Editing an antibody Fv against an Acinetobacter replication protein

A proline, just past a short loop, marks this mostly helical site on an Acinetobacter replication protein. Around it, hydrophobic side chains alternate with lysines and acids. All structures and binding effects here are computed estimates that would need confirming by experiment.

Target: MSAKQRAARSRKIAKTYKERRQNLWPELTDDDFWSKDNKGFVCIPRCMPIIMLIMDYFSPNKPLSKTYFSLWCRCFDEMLVRADNQIVLAMEAGFSGERQVTTWKSRVDKLEELGFIKKKKGFDGEMILLLNPFKIILGLFESEKNTPSLLFLKDALETRVLEVGSNDIINLRDIEEDEE

Starting Fv: VH: EVQLQESGPSLVKPSQTLSLTCSVTGDWFLSYELSWIRKFPGNKLEYMGYIDYTGRTLYHPSLKSRISITRDTSKNQHYLQLSSVTTEDTATYYCANGLLKYWGEGTLVTVSA VL: DIVLTQSPATLSVTPGDSVSLSCRASQSIDILLHWYQQKSHESPRLLIKYASMLESGIPSRFSGSGSGTDFTLSINSVETEDFGMYFCQQLYDKLNTFGGGTKLEIK

Predicted starting complex, target first:
């Protein structure tokens, strides 16, 4: 399937859901909904809620998920975040008070320790690079002893990944194979 | 949605190496972690070994000197090699994902002269 | 190795009977035990996860219980399609093991 065919399939799926929504709530219009035409969005994996549960499991005394998600929402192209206004970054991660930046730095350090991010200081400030969380998580599962909690999370991630592939997303691998 | 399929020869002579392939479709994530299980005549299951996401393997102790599990993630394929086979290795061979929720159809391998 | 001992080895019943199958672990494995069904010429099918969680698509007549070392699979009102082999499997070690199986057969 060509890139043009992939786009057409995605539009067909979106049209079907818009028709369902209009049938259920005929009184609502496009102005009632957030749209990516409003700008100010970033793509996140549909598994993000499970990813957040898993990273907090591996850092039970230093919850990471709010810090990680707030960094993700500040990514530009190439998964880079400028960490030049750390007071704002700490506030967006849900920290407050005189220790907010110190607490934020501790969580960023733990994210780097587990491998979810890298950081490097340059002339114009600190840069944070967000890495592929799926690969990190799979490695973390294998590094730990099996427990019911750990295997429940692995099972939940596996289930959600398969659900996303079957219900919501065109399989890009199939599209590329069809184009040959 | 997730499909696993074993393939390879159904007949192997004693002292040869049994070689099987498991092809995985449906999700790239599952192609990194896979187990091999065999069922003997008499309905006994043996967990042969596992390859994890990092490429590290764990093998049943009785097979450790004869077994090799490898993978090619670009092809979504896993490979089982069992060397120096005897008639006691006659079994139906399965591949399954790491949590053993998704199983292949199985392939019968007979070891006989 | 964690050894799983299933009993009985064979269980002969009439459709409509309710039955219980036992799996005993050689050490505590918490709830890290799965139950599988395997019919003739088929691959194993996951029935019960983590001792008691019914897998999606499995009839509610199947249930599981237990923790630690003693586990039970129960089938309420056996149907003709339920005959076959039943296996328990531990997930406590990353190198898993299976029980010896229980054959459920028609009386």
């Amino acid at each position: 399937m060509s890139a043009k065919q992939r786009a057409a399939r995605s539009r067909k799926i979106a049209k079907t859901y818009k028709e369902r929504r209009q049938n259920l709530w005929p009184e609502l219009t496009d102005d009632d909904f957030w749209s990516k035409d409003n700008k100010g969005f970033v793509c996140i994996p549909r598994c993000m809620p499970i990813i957040m549960l898993i990273m907090d499991y591996f850092s039970p005394n230093k919850p990471l998920s709010k810090t990680y998600f707030s960094l993700w929402c500040r990514c530009f192209d190439e998964m880079l975040v400028r960490a030049d206004n750390q007071i704002v970054l700490a506030m967006e991660a849900g920290f407050s008070g005189e220790r907010q930046v110190t607490t934020w730095k501790s969580r960023v350090d733990k994210l780097e320790e587990l491998g979810f991010i890298k950081k490097k200081k340059g002339f114009d400030g600190e840069m944070i690079l967000l890495l592929n969380p799926f690969k990190i998580i799979l490695g973390l599962f294998e590094s730990e002893k099996n427990t019911p909690s750990l295997l429940f999370l692995k099972d939940a991630l596996e289930t959600r990944v398969l659900e996303v592939g079957s219900n919501d997303i065109i399989n890009l691998r199939d599209i590329e194979e069809d184009e040959e | 949605e997730v499909q696993l399929q074993e393939s390879g020869p159904s007949l192997v002579k004693p002292s040869q190496t049994l070689s099987l392939t498991c092809s995985v479709t449906g999700d790239w994530f599952l192609s990194y972690e896979l187990s091999w299980i065999r069922k003997f005549p008499g309905n006994k299951l043996e967990y042969m070994g596992y390859i994890d996401y990092t490429g590290r393997t764990l093998y049943h102790p009785s097979l450790k000197s004869r077994i090799s599990i490898t993978r090619d993630t670009s092809k979504n394929q896993h490979y089982l090699q069992l060397s120096s086979v005897t008639t006691e290795d006659t079994a139906t061979y399965y591949c399954a994902n790491g949590l053993l929720k998704y199983w292949g159809e199985g392939t019968l391998v007979t070891v006989s002269a | 190795d964690i050894v799983l001992t299933q009993s009985p080895a064979t269980l002969s019943v009439t459709p409509g009977d309710s039955v219980s199958l036992s799996c005993r672990a050689s050490q505590s494995i918490d709830i890290l035990l799965h139950w599988y069904q395997q019919k003739s010429h088929e691959s194993p099918r996951l029935l019960i996860k983590y001792a008691s969680m019914l897998e999606s698509g499995i009839p509610s007549r199947f249930s599981g219980s237990g923790s630690g070392t003693d586990f039970t699979l129960s089938i309420n009102s056996v149907e003709t399609e339920d005959f076959g082999m039943y296996f328990c499997q531990q997930l406590y070690d990353k190198l898993n093991t299976f029980g010896g199986g229980t054959k459920l057969e028609i009386k």

Numbering is sequential along each chain. The target residues discussed lie at 134 or beyond, and lower numbers belong to the antibody. Each mutant is built on and compared with the working design, the best so far.

The first mutant combines heavy-chain Tyr50→His with light-chain Tyr50→Trp/Met53→Leu. The heavy-chain tyrosine hydrogen-bonds to target Glu142, the light-chain tyrosine to the Leu151 backbone, and both light-chain residues touch Phe152. Predicted binding is about unchanged, so the working design stays. His50 and Leu53 lose hold of the target, while Trp50 drops the hydrogen bond but spans Leu151, Phe152 and Asp155. Its broader ring may offset the losses.

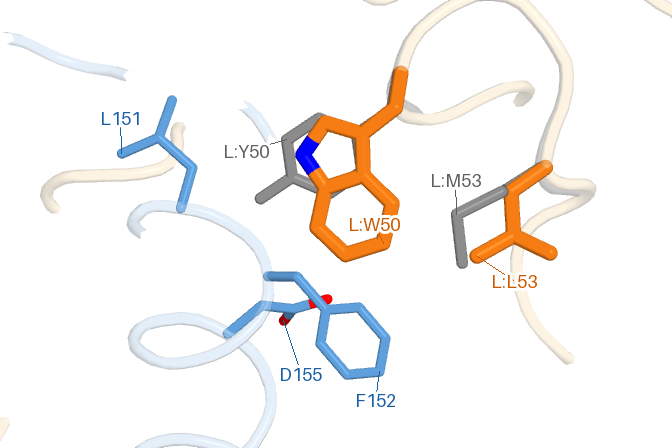
Light-chain Tyr50→Trp/Met53→Leu near Leu151, Phe152 and Asp155, with old side chains gray, new ones orange and target residues blue. These views use one predicted model apiece and draw its polar contacts as dashes; a bond that most other predictions lack is treated as absent in the text.

Next come heavy-chain Arg56→Lys and light-chain Leu32→Met/Tyr50→Met. Arg56 grazes target Glu142, Leu32 lies along Asn146, Thr147 and Pro148, and Tyr50 meets Leu151 and Phe152. Once these edits are in, predicted affinity is higher, and this becomes the working design. Met32 adds Leu151, Met50 gives up the backbone hydrogen bond but reaches Pro148, and Lys56 makes no lasting contact. Flexible methionines may fit this hydrophobic patch well, though no edit is tested alone.

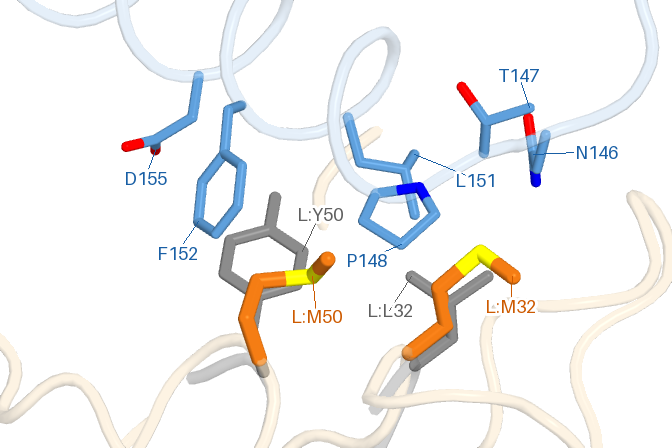
Light-chain Leu32→Met/Tyr50→Met beside target Asn146, Pro148, Leu151 and Phe152.

Heavy-chain Tyr32→Phe is paired with light-chain Asp30→His/Tyr92→Ile. Tyr32 rests on target Leu138, Asp30 touches Pro148, and Tyr92 brushes Asn146. For this mutant, predicted binding is far lower. The complex cannot be modelled reliably, so contacts offer no explanation.

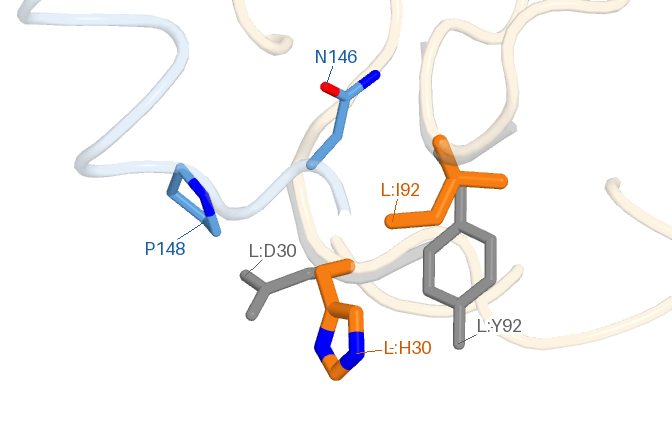
Light-chain Asp30→His/Tyr92→Ile overlaid on the earlier pose, near target Asn146 and Pro148.

Heavy-chain Asp27→Glu/Phe29→Asp/Asp52→Ile accompanies light-chain Ile31→Leu. Asp27 skims target Val161, Phe29 sits against Leu138 and Val161, Asp52 is close to the like-charged Glu142, and Ile31 covers Pro148 and Phe152. With these in place, the binder is predicted to underperform the working design badly. No dependable pose emerges. Putting a carboxylate against hydrophobic side chains at position 29 is a plausible cost.

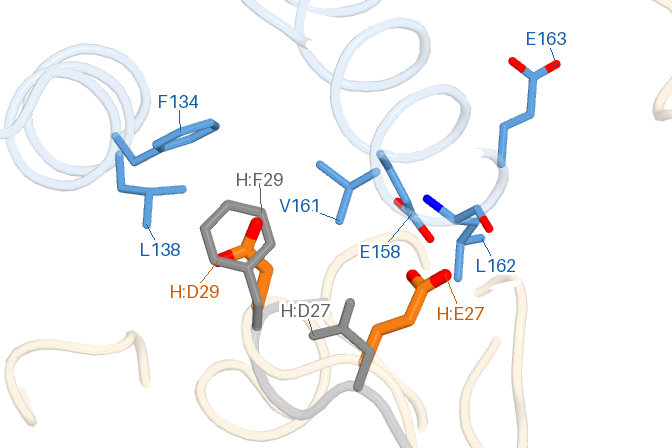
Heavy-chain Asp27→Glu/Phe29→Asp overlaid on the earlier pose, near target Leu138, Glu158 and Val161.

Another mutant carries heavy-chain Asp27→Glu/Asn97→His and light-chain Met32→Phe/Leu91→His. Asp27 is peripheral, Asn97 hydrogen-bonds to target Glu158, and Met32 and Leu91 both meet Asn146 and Leu151. If these edits are engineered in, the target is expected to find a much looser partner. The binding geometry is uncertain, but rigid rings may fit poorly where more pliable side chains meet the target loop.

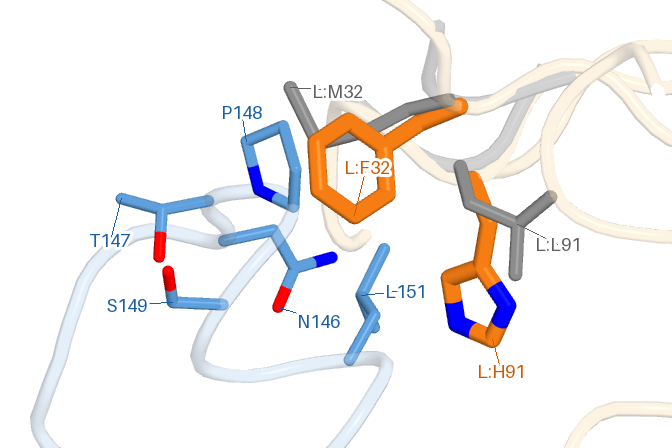
Light-chain Met32→Phe/Leu91→His overlaid on the earlier pose, beside target Asn146, Pro148 and Leu151.

Heavy-chain Tyr53→Ser comes with light-chain Asp30→Gly/Leu91→Met. Tyr53 lies across target Lys135, Leu138 and Gly139 and hydrogen-bonds to the Lys135 backbone. Asp30 touches Pro148, while Leu91 touches Leu151 and bonds to Asn146 through its backbone. Applied together, the edits yield a far looser predicted binder. Serine and glycine offer less contact surface, but without a trustworthy model the cause stays open.

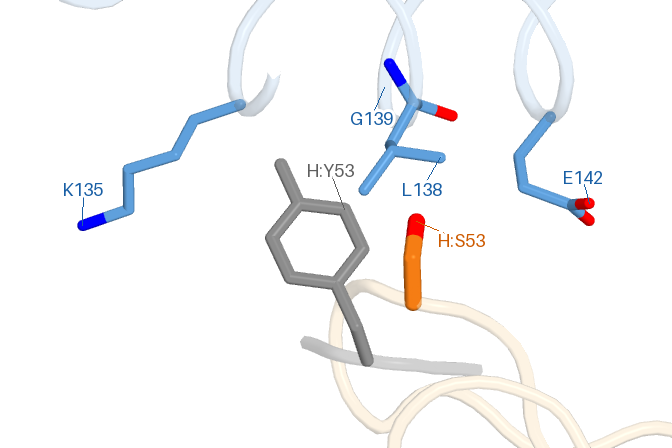
Heavy-chain Tyr53→Ser overlaid on the earlier pose, near target Lys135, Leu138 and Gly139.

Heavy-chain Tyr53→Ala/Leu99→Tyr/Tyr102→Phe alters the same tyrosine and the CDR-H3 loop. Leu99 lies against target Lys154, Asp155 and Glu158, and Tyr102 against Leu162. The predicted binding call is about unchanged, and the edits are not kept. Ala53 retains only Leu138, Tyr99 shifts to Leu151 and Lys154, Phe102 keeps Leu162, and Asn97 loses its bond to Glu158. The ring at 53 seems dispensable here, although Tyr99 could be compensating.

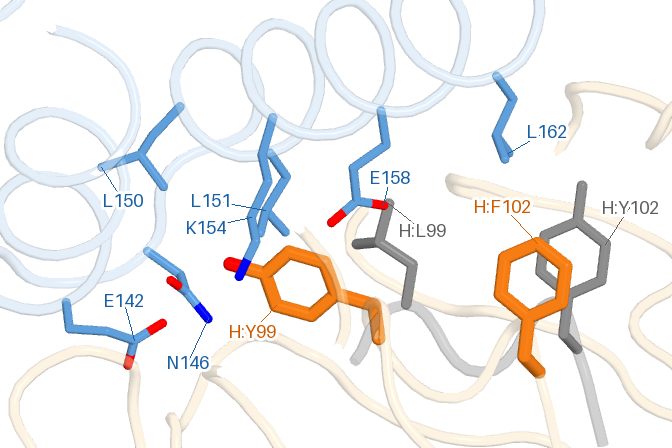
Heavy-chain Leu99→Tyr/Tyr102→Phe near target Leu151, Lys154, Glu158 and Leu162.

Heavy-chain Phe29→Tyr/Tyr50→Leu/Tyr53→Thr joins light-chain Leu91→Phe. The old residues engage target Leu138 and Val161, Glu142, the Lys135 stretch, and Asn146 and Leu151, respectively. Once the edits are made, predicted affinity is far lower. Phe91 preserves its contacts, but Tyr29 moves to Ile170, Leu50 disengages and Thr53 only skims the surface. Heavy-chain Glu33 also loses its salt bridge to Lys154, suggesting that the heavy chain has slipped from its seat.

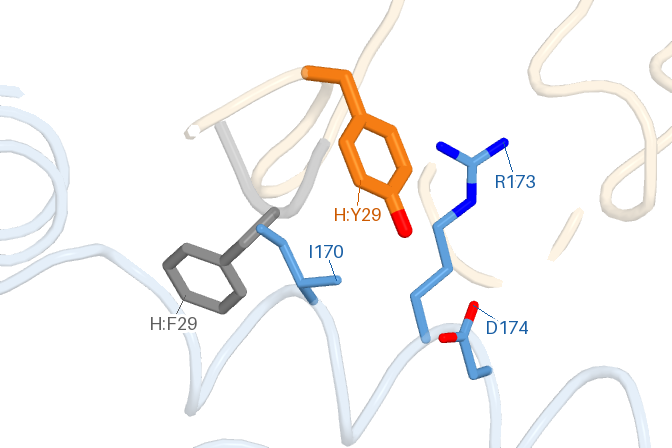
Heavy-chain Phe29→Tyr near target Ile170, Arg173 and Asp174, with the old binder overlaid on the new pose.

Heavy-chain Asp52→Glu/Leu99→Val is combined with light-chain Asp30→Thr/Leu91→Phe. Asp52 faces target Glu142, Leu99 spans Lys154, Asp155 and Glu158, Asp30 touches Pro148, and Leu91 meets Asn146 and Leu151. For this combination, computed binding is much lower. No credible arrangement is found. Glu52 would preserve the charge conflict and Val99 would have less reach, but neither can be singled out.

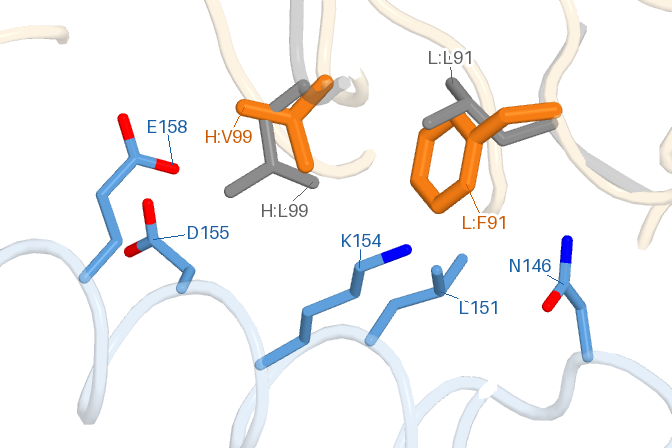
Heavy-chain Leu99→Val and light-chain Leu91→Phe overlaid on the earlier pose, near target Asn146, Leu151, Lys154 and Asp155.

Heavy-chain Phe29→Val/Tyr50→Arg goes in with light-chain Met32→Leu. Phe29 contacts target Leu138 and Val161, Tyr50 bonds to Glu142, and Met32 covers Asn146 through Pro148 plus Leu151. With these in place, the binder is predicted to underperform the working design. Salt bridges appear from Arg50 to Glu142 and from heavy-chain Lys101 to Asp155, and Leu32 keeps the methionine's partners. Val29, however, leaves Leu138 for Glu158 and Leu162, and that lost packing may outweigh the charge pairs.

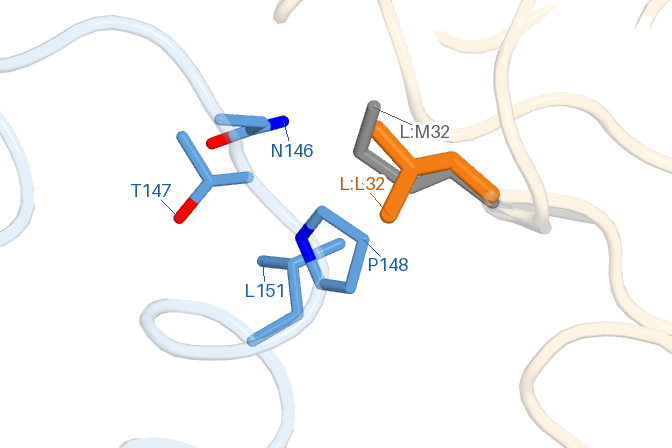
Light-chain Met32→Leu beside target Asn146, Thr147, Pro148 and Leu151.

Heavy-chain Phe29→Val/Tyr53→Leu is tried with light-chain Asp30→Trp. Both heavy-chain rings lean on target Leu138, and Asp30 borders Pro148. If these edits are introduced, the target is expected to find a far looser partner. The model gives no reliable placement. Removing both rings may leave Leu138 poorly covered, though every mutant that replaces Asp30 also falls sharply.

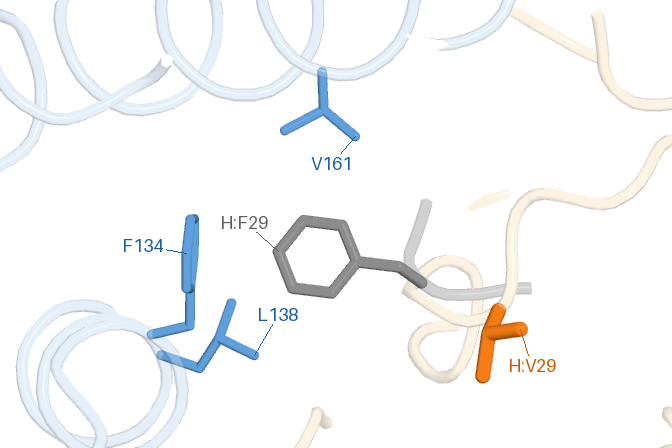
Heavy-chain Phe29→Val overlaid on the earlier pose, near target Phe134, Leu138 and Val161.

The next mutant is heavy-chain Asp52→Ala/Thr54→Ser/Gly98→Ser/Tyr102→Phe. Asp52 presses against target Glu142, Thr54 and Gly98 have no persistent partners, and Tyr102 touches Leu162. Applied to the binder, these edits yield tighter predicted binding, and the mutant becomes the working design. Ala52 still touches Glu142, Ser54 hydrogen-bonds to it through both backbone and side chain, Ser98 bonds to Lys154, and Phe102 keeps Leu162. Relieving repulsion while adding small polar partners probably helps, although the credit cannot be divided.

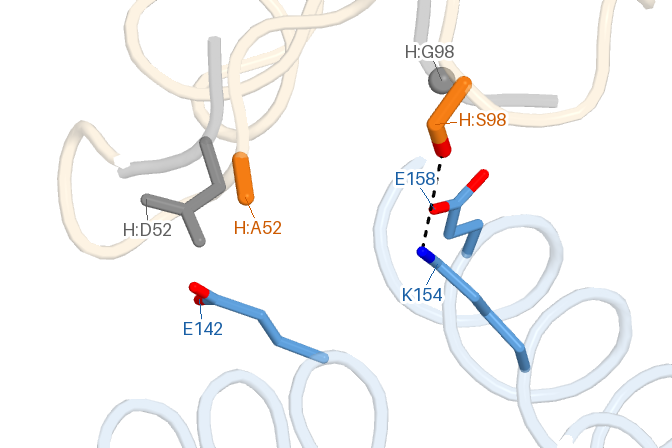
Heavy-chain Asp52→Ala/Gly98→Ser near target Glu142, Lys154 and Glu158.

Heavy-chain Ala52→Leu/Lys101→Arg is paired with light-chain Met32→Leu/Met50→Tyr. Ala52 touches target Glu142, Lys101 pairs with Asp155 and Thr159, and both methionines contact Pro148 and Leu151. The predicted binding call is weakened relative to the working design. Leu52 and Arg101 keep the same partners, but Leu32 loses Leu151, and Tyr50 loses Pro148 while regaining its bond to the Leu151 backbone. Undoing the methionine pair lends support to its value, though the heavy-chain edits may also contribute.

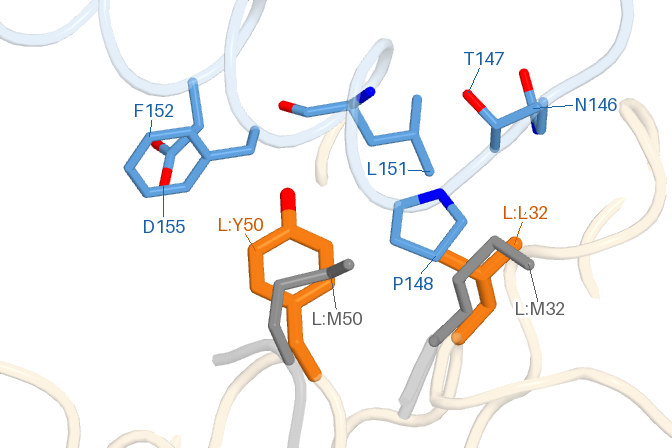
Light-chain Met32→Leu/Met50→Tyr beside target Asn146, Pro148, Leu151 and Phe152.

In heavy-chain Asp27→Val/Tyr53→Leu/Ser54→Ala, the old aspartate grazes target Val161 and Leu162, the tyrosine covers Lys135 and Leu138, and the serine bonds to Glu142. Once these edits are in, predicted affinity is lower. Val27 settles against Leu162 and Leu53 keeps the tyrosine's partners, but Ala54 only brushes Glu142. The lost hydrogen bonds are the likeliest cost.

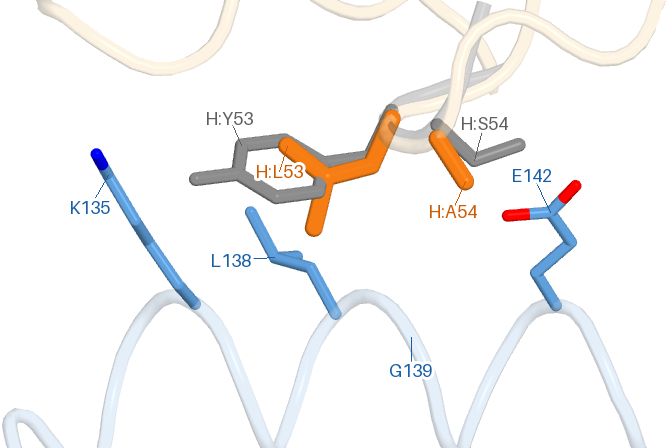
Heavy-chain Tyr53→Leu/Ser54→Ala near target Lys135, Leu138 and Glu142.

The best design overall carries heavy-chain Asp52→Ala/Thr54→Ser/Arg56→Lys/Gly98→Ser/Tyr102→Phe and light-chain Leu32→Met/Tyr50→Met. It is predicted to bind far better than the start, with moderate confidence in the modelled interface.

Final Fv: VH: EVQLQESGPSLVKPSQTLSLTCSVTGDWFLSYELSWIRKFPGNKLEYMGYIAYSGKTLYHPSLKSRISITRDTSKNQHYLQLSSVTTEDTATYYCANSLLKFWGEGTLVTVSA VL: DIVLTQSPATLSVTPGDSVSLSCRASQSIDIMLHWYQQKSHESPRLLIKMASMLESGIPSRFSGSGSGTDFTLSINSVETEDFGMYFCQQLYDKLNTFGGGTKLEIK

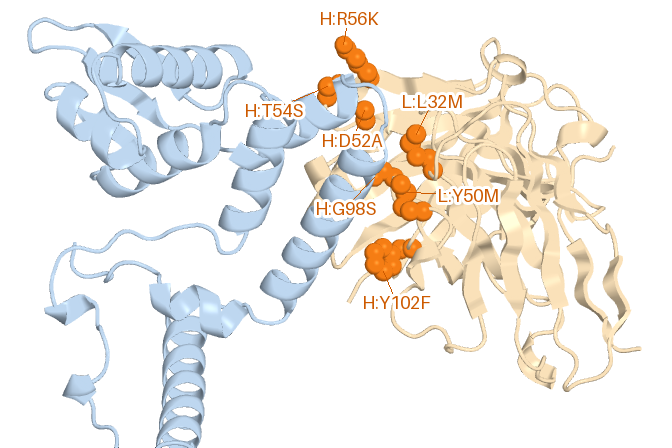
The final complex, with the target pale blue, the binder pale orange and side chains that differ from the start as orange spheres.

On this target, the predictions favor hydrophobic cover at either end of the site. Heavy-chain Trp28 and Phe29 cover target Phe134, Leu138 and Val161, helped by Tyr53 on Leu138 and Phe102 on Leu162. Flexible methionines at light-chain 32 and 50 suit Pro148 and Leu151, with Leu91 alongside.

Between these patches, the predictions favor polar partners. Target Glu142 is best met by a small neutral residue at heavy-chain 52 and a serine at 54. Target Lys154 pairs with heavy-chain Glu33 and Ser98, and Asp155 with heavy-chain Lys101 and light-chain Lys49. Light-chain Lys94 bonds to backbone around the start of the target loop.

The predictions argue against an acid at heavy-chain 52 and against giving up hydrophobic packing for a salt bridge. Every mutant replacing heavy-chain Phe29, light-chain Asp30 or light-chain Leu91 fares worse, so these are best left alone, although each was changed only alongside other edits.